User: The target is the RteC protein from an unclassified Dysgonomonas, possibly one domain of it: MKQNTITIDKAQFEKINRLVGELNRIFKTISGDKPDTPLYWSGSKSDLVELAYGILETKRFNDGDIDIQEAVRHLSEIFSIPIQDCYDVFRAIRRRTDSRTLYLDEMKARLNQRMDDMDNGIFKKRWK

The starting binder is a nanobody, numbered sequentially along its chain: EVQLVESGGGLVQPGGSLRLSCTTSTSLRDFAITGWYRQAPGKQRELVASILRSGSTEYADSMKGRFTISRDNARNTVFLEMNNLTTEDTAVYYCNAYQERSGNKYSRYWGQGTQVTVSS

In silico complex, binder last:
């Protein structure tokens, strides 16, 4: 087995990183883009799969012209979370005994609480 | 009729600890969210901590690491353990419960409040 190995020293590596950073900044300036805050998924895989199926059932992905595997693939890439078998994850969701839509229920409750808190002048430092 | 009864408030020295309890008249499983708010004199009421039916918790940023919300479903009781208290924590603490009703609306219930005073 042959491996192609590229060796660079620490100073070369740091220079490359600095130049890549400068090029990225210039590219964003030329395109008119603002610097991005990193986005990653802090929840479970089941949370993301449950959300994806909910969006799919309301046809908000590509006007419904997409299957669940492709939708989850895109979301996995955007959120940097590997999901190897979304069908297996969804099978587990369907077997839940309390609520099959645990994460959607949480989203609904917390979003309504936020709106009621805001309507009643209840302070939360990070209202945005 | 839903009733929430707080207990465990009182006077404590800075650096001290208190445990607040809130007992609900119906099952905790009837509420999507239960939790604690507080209101200091001259300030807006603010969220302290909450816990969903699922067990998921939320804390205000300033309380994270010092306060712990928990519950005992068998006793219909929600707890707030408060550690490393400062004078800034002086407030009336209110238990709150949030119940889903038909039509995608929520009913909100408040306890009468329990005073917590932190002073030397």
């Amino acid at each position: 087995m042959k491996q192609n190995t590229i060796t660079i020293d620490k100073a070369q590596f740091e220079k490359i990183n600095r130049l890549v950073g400068e090029l990225n900044r210039i590219f964003k300036t030329i395109s008119g883009d603002k610097p991005d805050t990193p986005l990653y998924w802090s929840g479970s895989k089941s949370d993301l799969v449950e959300l994806a199926y909910g969006i799919l059932e309301t046809k908000r992905f590509n006007d419904g012209d997409i299957d669940i595997q492709e939708a989850v693939r895109h979301l996995s890439e955007i959120f940097s979370i590997p999901i190897q078998d979304c069908y297996d994850v969804f099978r587990a969701i369907r077997r839940r005994t309390d609520s099959r839509t645990l994460y959607l229920d949480e989203m609904k409750a917390r979003l309504n609480q936020r709106m009621d808190d805001m309507d009643n002048g209840i302070f939360k430092k990070r209202w945005k | 009729e839903v009733q929430l009864v707080e207990s465990g408030g009182g006077l404590v020295q800075p650096g001290g600890s208190l445990r607040l309890s809130c007992t609900t008249s119906t099952s905790l499983r009837d509420f999507a969210i239960t939790g604690w708010y507080r209101q200091a004199p001259g300030k807006q009421r603010e969220l302290v901590a909450s816990i969903l039916r699922s067990g998921s918790t939320e804390y205000a940023d300033s309380m994270k690491g010092r306060f712990t919300i928990s519950r005992d479903n068998a006793r219909n009781t929600v707890f707030l353990e408060m550690n490393n208290l400062t004078t800034e924590d002086t407030a009336v603490y209110y238990c709150n419960a949030y119940q889903e009703r038909s039509g995608n609306k929520y009913s909100r219930y408040w306890g009468q409040g329990t005073q917590v005073t932190v002073s030397s």

Where do they meet?

Model: Mainly along the target's helical stretch from Leu102 to Asp117, which faces the binder's CDRs, and the following loop, where Ile122 and Phe123 meet the framework. All structures and outcomes here are computed predictions, not measurements.

User: What happens with binder substitutions leucine 52 to tryptophan, glutamate 100 to tryptophan and tyrosine 106 to isoleucine?

Model: Predicted affinity falls from the start. In CDR3, Trp100 lies against target Lys108 but cannot keep glutamate's salt bridge, and Ile106 no longer reaches that lysine. In CDR2, Trp52 trades target Arg110 for Asp105 and Ala109.

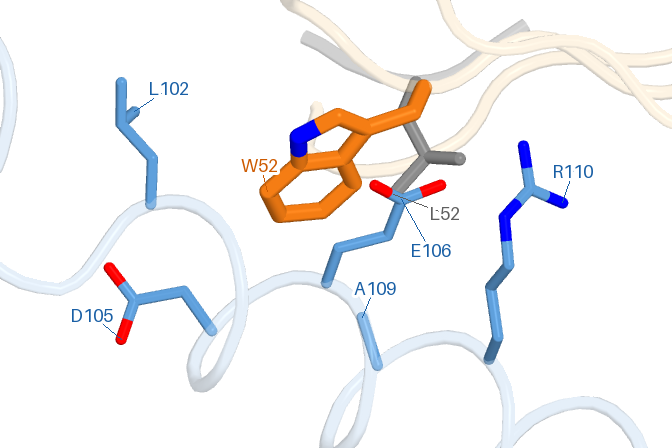
Leucine 52 to tryptophan near target Glu106 and Arg110, with the old side chain gray, the new orange and target residues blue. Dashes in these pictures mark polar contacts in a single prediction; some don't hold up in repeat predictions, and the text doesn't count them.

User: And leucine 52 to phenylalanine, tyrosine 98 to asparagine and tyrosine 106 to threonine?

Model: This is expected to hurt. Phe52 keeps leucine's contacts, but CDR3 gives up two rings. Tyr98 packs and hydrogen-bonds along target Asn112, Gln113 and Asp116, whereas asparagine only bonds to Gln113. Thr106 leaves the patch around target Ala109, and the binder's links to Lys108 disappear.

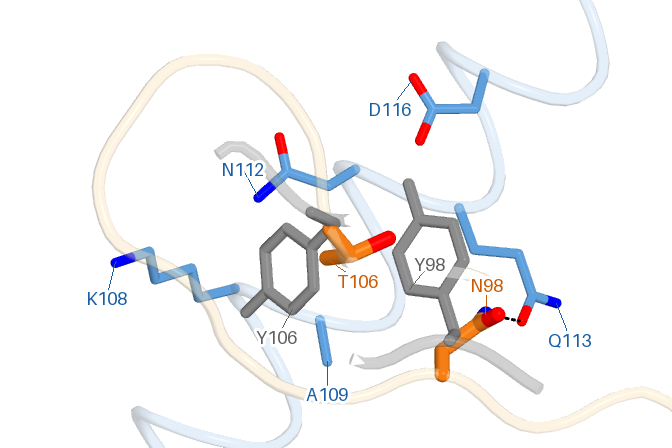
Tyrosine 98 to asparagine and tyrosine 106 to threonine near target Ala109, Asn112 and Gln113.

User: What about leucine 52 to isoleucine, serine 54 to histidine and serine 56 to asparagine?

Model: Predicted affinity holds steady, so the start remains the running best. Ile52 and Asn56 keep contact with target Glu106 but lose Arg110, while His54 gains Leu102. These CDR2 changes may offset one another.

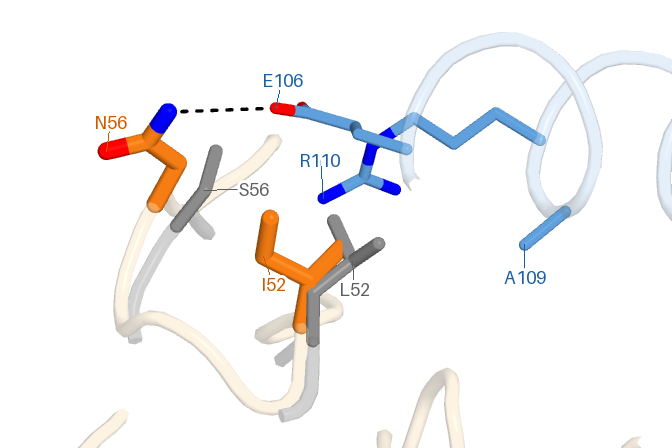
Leucine 52 to isoleucine and serine 56 to asparagine near target Glu106 and Arg110.

User: Threonine 34 to isoleucine, leucine 52 to alanine and glutamate 58 to lysine?

Model: Predicted affinity rises, and all three enter the running best. Position 34 has no stable contact either way, and Ala52 retains only target Glu106. Lys58 gives up salt bridges to target Arg110 and Lys124, resting against Trp127 and the like-charged Arg110. Charge does not explain the gain; less bulk at 52 might contribute.

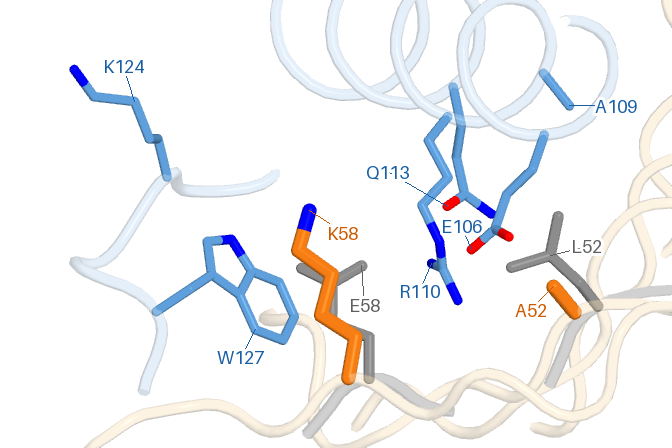
Glutamate 58 to lysine and leucine 52 to alanine near target Glu106, Arg110 and Trp127.

User: From there, arginine 29 to leucine, lysine 58 to phenylalanine and tyrosine 59 to histidine?

Model: Little change is expected, and the running best stays. Leu29 drops a CDR1 salt bridge to target Asp98, Phe58 only grazes Arg110 and Lys124, and His59 loses a backbone hydrogen bond to Lys128. A new salt bridge from binder Asp61 to Lys128 may compensate.

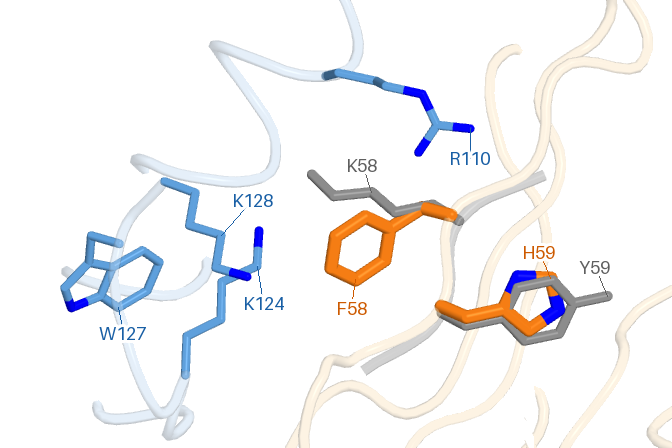
Lysine 58 to phenylalanine and tyrosine 59 to histidine near target Arg110 and Lys128.

User: How about arginine 29 to serine, asparagine 104 to glycine and arginine 108 to serine?

Model: Predicted affinity falls sharply. The two serines remove salt bridges to target Asp98 and Asp117, and Gly104 loses a hydrogen bond to target Lys108. Binder Ile33 and Tyr98 also loosen their hold on Gln113, suggesting a wider disturbance.

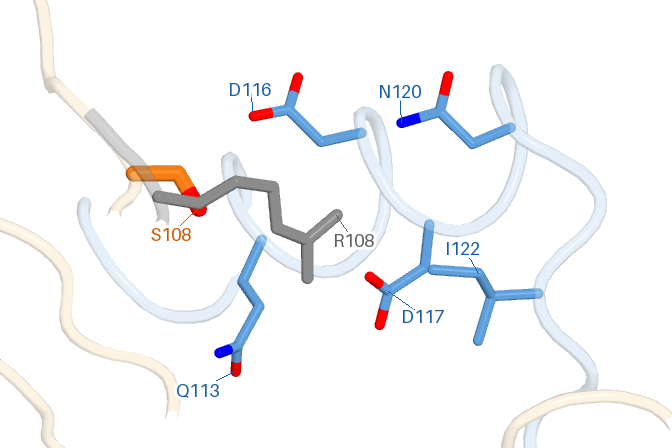
Arginine 108 to serine near target Asp116 and Asp117.

User: Serine 54 to histidine, serine 56 to glutamate and tyrosine 106 to phenylalanine?

Model: These are expected to hurt. In the running best, both serines hydrogen-bond to target Glu106. Both bonds go, and Glu56 puts a negative charge against that acid, a plausible cost. Phe106 keeps the ring's packing but loses a hydrogen bond to the backbone of target Ala109.

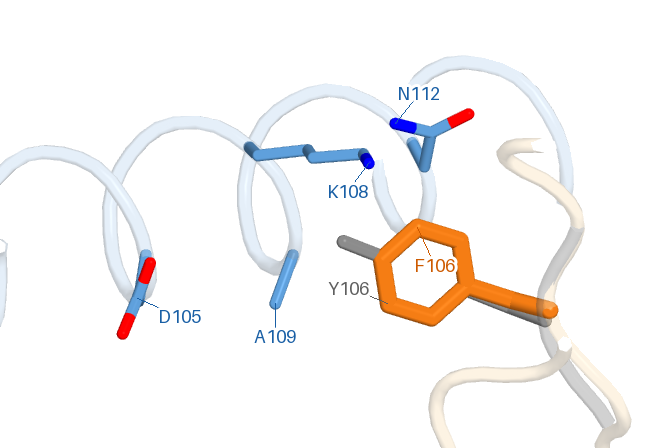
Tyrosine 106 to phenylalanine near target Lys108, Ala109 and Asn112.

User: What of arginine 29 to serine, serine 56 to glycine and tyrosine 106 to tryptophan?

Model: A large fall in affinity is predicted, with no reliable binding arrangement to inspect. The substitutions remove side chains that bond to target Asp98 and Glu106, and tryptophan may be too large for tyrosine's place against Ala109.

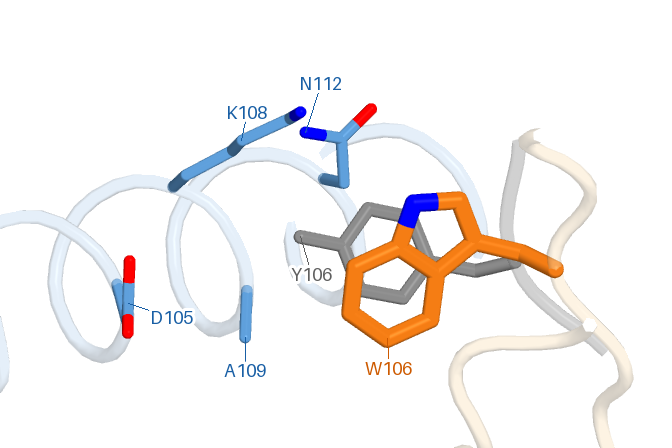
Tyrosine 106 to tryptophan, overlaid on the earlier design's pose, near target Lys108, Ala109 and Asn112.

User: And arginine 29 to serine, lysine 58 to glycine and arginine 108 to isoleucine?

Model: This is expected to hurt badly. The bridges to target Asp98 and Asp117 go, Gly58 merely brushes Arg110 and Trp127, and binder Tyr98 loses Asn112. Ser29 recurs in these steep falls, yet Leu29 loses the same bridge in a neutral variant, so that bridge alone seems an insufficient explanation.

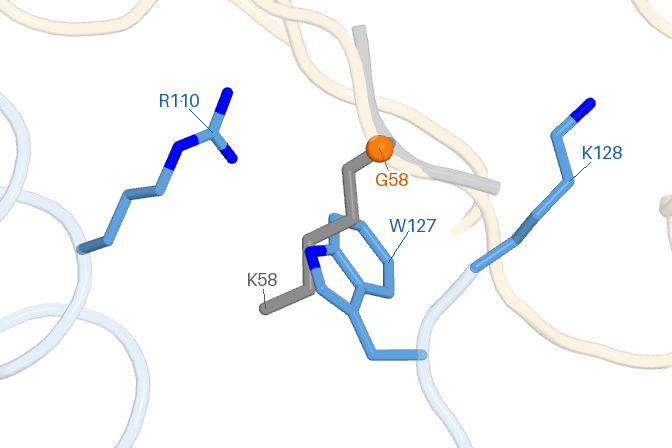
Lysine 58 to glycine near target Arg110, Trp127 and Lys128.

User: Serine 56 to glycine, asparagine 104 to glycine and tyrosine 106 to phenylalanine?

Model: Together they are expected to help, and they join the running best. Side-chain hydrogen bonds to target Glu106, Lys108 and Ala109 go, but Gly56 keeps its backbone bond to Arg110 and Phe106 keeps the ring's packing. Binder Arg53 gains a salt bridge to target Asp98, perhaps helped by a more flexible CDR2. Each substitution also appears in a poorer variant, so context evidently matters.

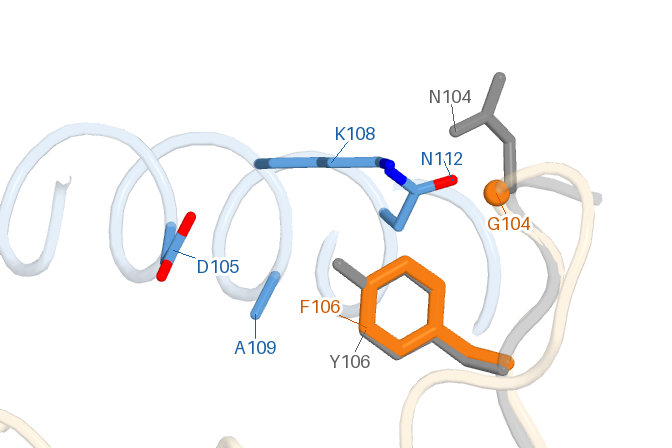
Tyrosine 106 to phenylalanine and asparagine 104 to glycine near target Lys108 and Asn112.

User: Isoleucine 33 to aspartate, tyrosine 98 to serine and phenylalanine 106 to aspartate?

Model: Predicted affinity falls steeply, and no dependable complex emerges. In the running best, binder Ile33 in CDR1 covers target Ala109, Arg110 and Gln113, with both rings on the same helix. Small polar replacements probably strip away that packing and put charges against the nonpolar Ala109.

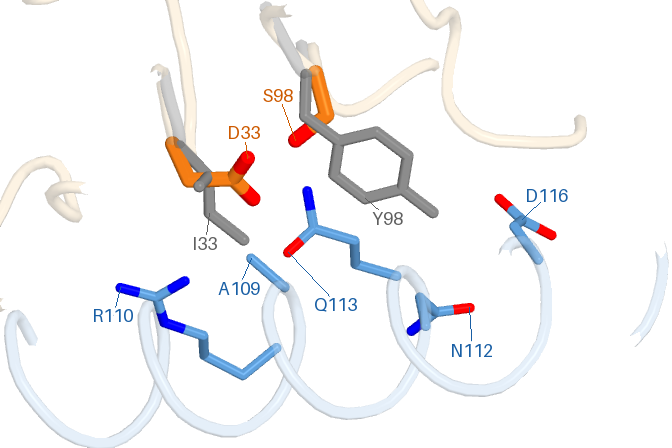
Tyrosine 98 to serine and isoleucine 33 to aspartate, overlaid on the earlier design's pose, near target Ala109 and Gln113.

User: What about alanine 32 to isoleucine, isoleucine 33 to phenylalanine and tyrosine 98 to phenylalanine?

Model: These are expected to hurt greatly, leaving the binder's placement uncertain. Ala32 and Ile33 sit by target Ala109, so larger residues may crowd the helix. Phe98 also lacks the hydroxyl that lets tyrosine's side chain form hydrogen bonds there.

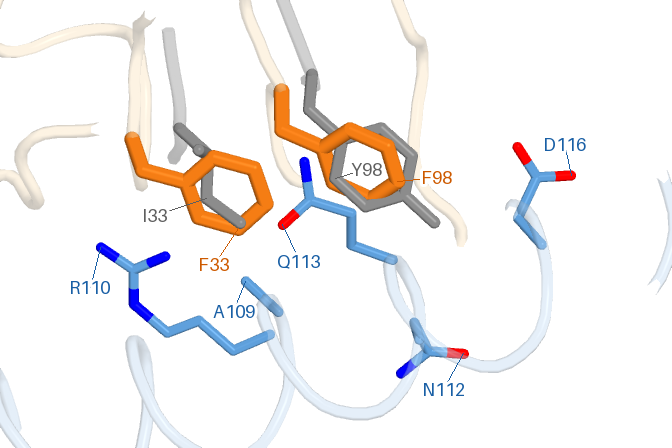
Tyrosine 98 to phenylalanine and isoleucine 33 to phenylalanine near target Ala109, Gln113 and Asp116.

User: Arginine 53 to phenylalanine, glycine 104 to alanine and phenylalanine 106 to tyrosine?

Model: Predicted affinity falls a long way, without a trustworthy arrangement. Phe53 cannot form the salt bridge to target Asp98, and Ala104 may restrict CDR3 near target Lys108. Tyr106 fits in earlier designs, so any cost from it would depend on its neighbors.

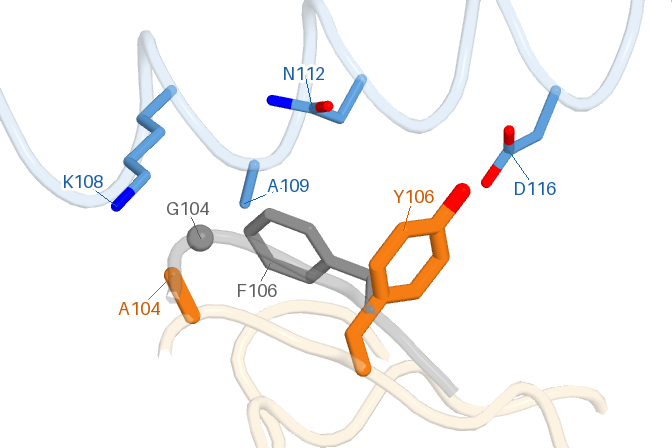
Phenylalanine 106 to tyrosine and glycine 104 to alanine, overlaid on the earlier design's pose, near target Lys108 and Asn112.

User: Threonine 57 to isoleucine, arginine 101 to leucine and arginine 108 to asparagine?

Model: Predicted affinity rises, making this variant the running best. Position 57 still just skims target Arg110, and 101 has no lasting contact. Asn108 gives up the salt bridge to target Asp117 and only grazes Asp116. The contacts do not explain the gain, but that bridge appears dispensable here.

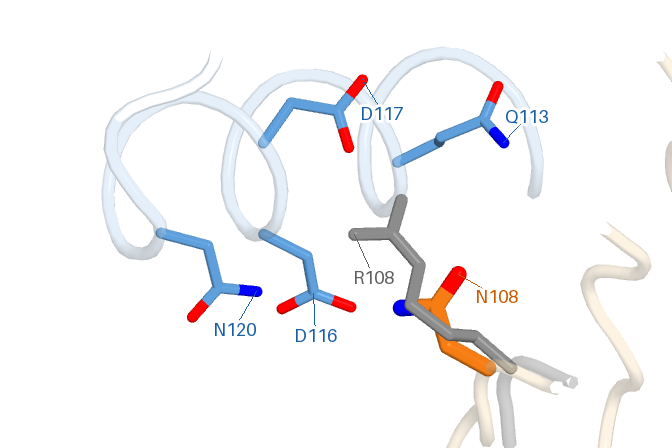
Arginine 108 to asparagine near target Asp116 and Asp117.

User: And serine 50 to glycine, arginine 53 to lysine and phenylalanine 106 to tyrosine?

Model: This is expected to hurt severely, and no clear binding mode is found. Gly50 removes the hydroxyl that bonds to target Arg110, and Lys53 keeps the charge but may not reach Asp98 as arginine does. Both variants replacing Arg53 also restore Tyr106, so those effects cannot be separated.

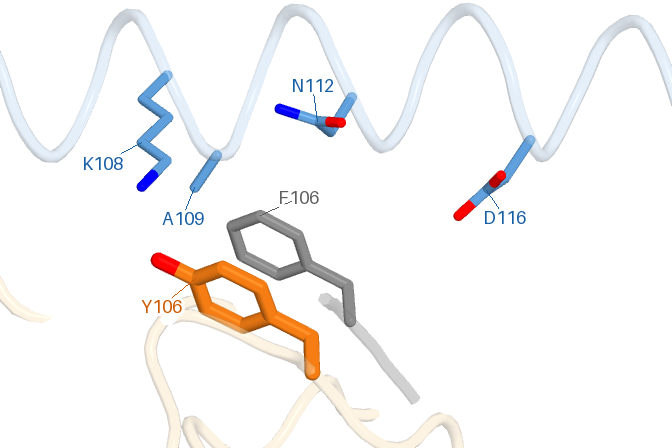
Phenylalanine 106 to tyrosine, overlaid on the earlier design's pose, near target Lys108, Ala109 and Asn112.

User: Isoleucine 33 to asparagine, serine 50 to aspartate and lysine 58 to aspartate?

Model: Predicted affinity falls heavily, with no credible complex. Acids at 50 and 58 might seem suited to target Arg110, but could repel each other. Asn33 also replaces the nonpolar side chain covering target Ala109, another possible cause.

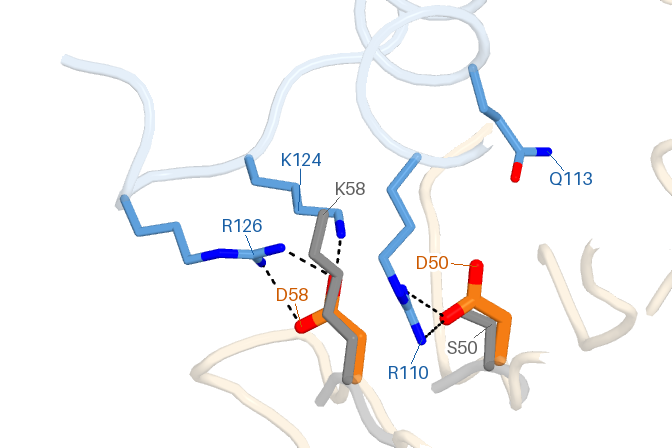
Lysine 58 to aspartate and serine 50 to aspartate near target Arg110 and Lys124.

User: Which design comes out best overall?

Model: The one carrying Ile34, Ala52, Gly56, Ile57, Lys58, Leu101, Gly104, Phe106 and Asn108, with a confidently modelled interface and predicted affinity far above the start: EVQLVESGGGLVQPGGSLRLSCTTSTSLRDFAIIGWYRQAPGKQRELVASIARSGGIKYADSMKGRFTISRDNARNTVFLEMNNLTTEDTAVYYCNAYQELSGGKFSNYWGQGTQVTVSS

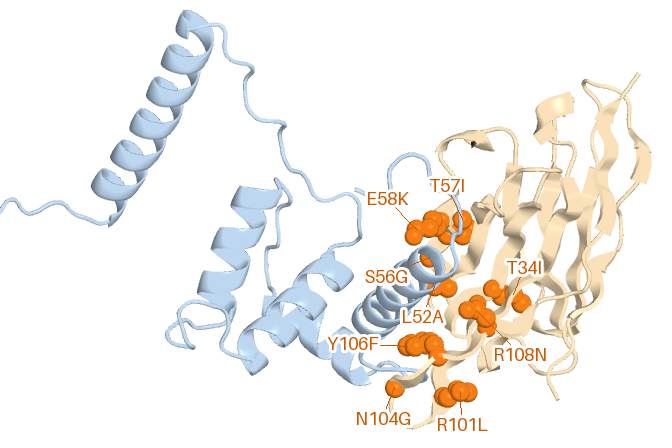
The whole final complex, with the target pale blue, the binder pale orange and side chains that differ from the start as orange spheres.

User: What does this target want from a binder?

Model: The predictions favor close packing on the helix: isoleucine at binder position 33 over target Ala109, hydrogen-bonding tyrosine at 98 along Asn112 to Asp116, and a phenyl ring at 106. Around them, binder Glu100 pairs with target Lys108, Arg53 with Asp98, Ser50 with Arg110 and Ser54 with Glu106. Small residues suit 52 and 56 in the best design. Framework residues 37 and 44 to 46, never varied, hold the target from Gln113 to Phe123.

The predictions disfavor variants that replace Ile33, Ser50, Arg53 or Tyr98, or carry serine at 29, an aromatic at 52, an acid at 56, or tryptophan or a ringless residue at 106. Salt bridges from binder positions 58 and 108 appear optional. Every variant combines substitutions, so these preferences are inferences from combinations.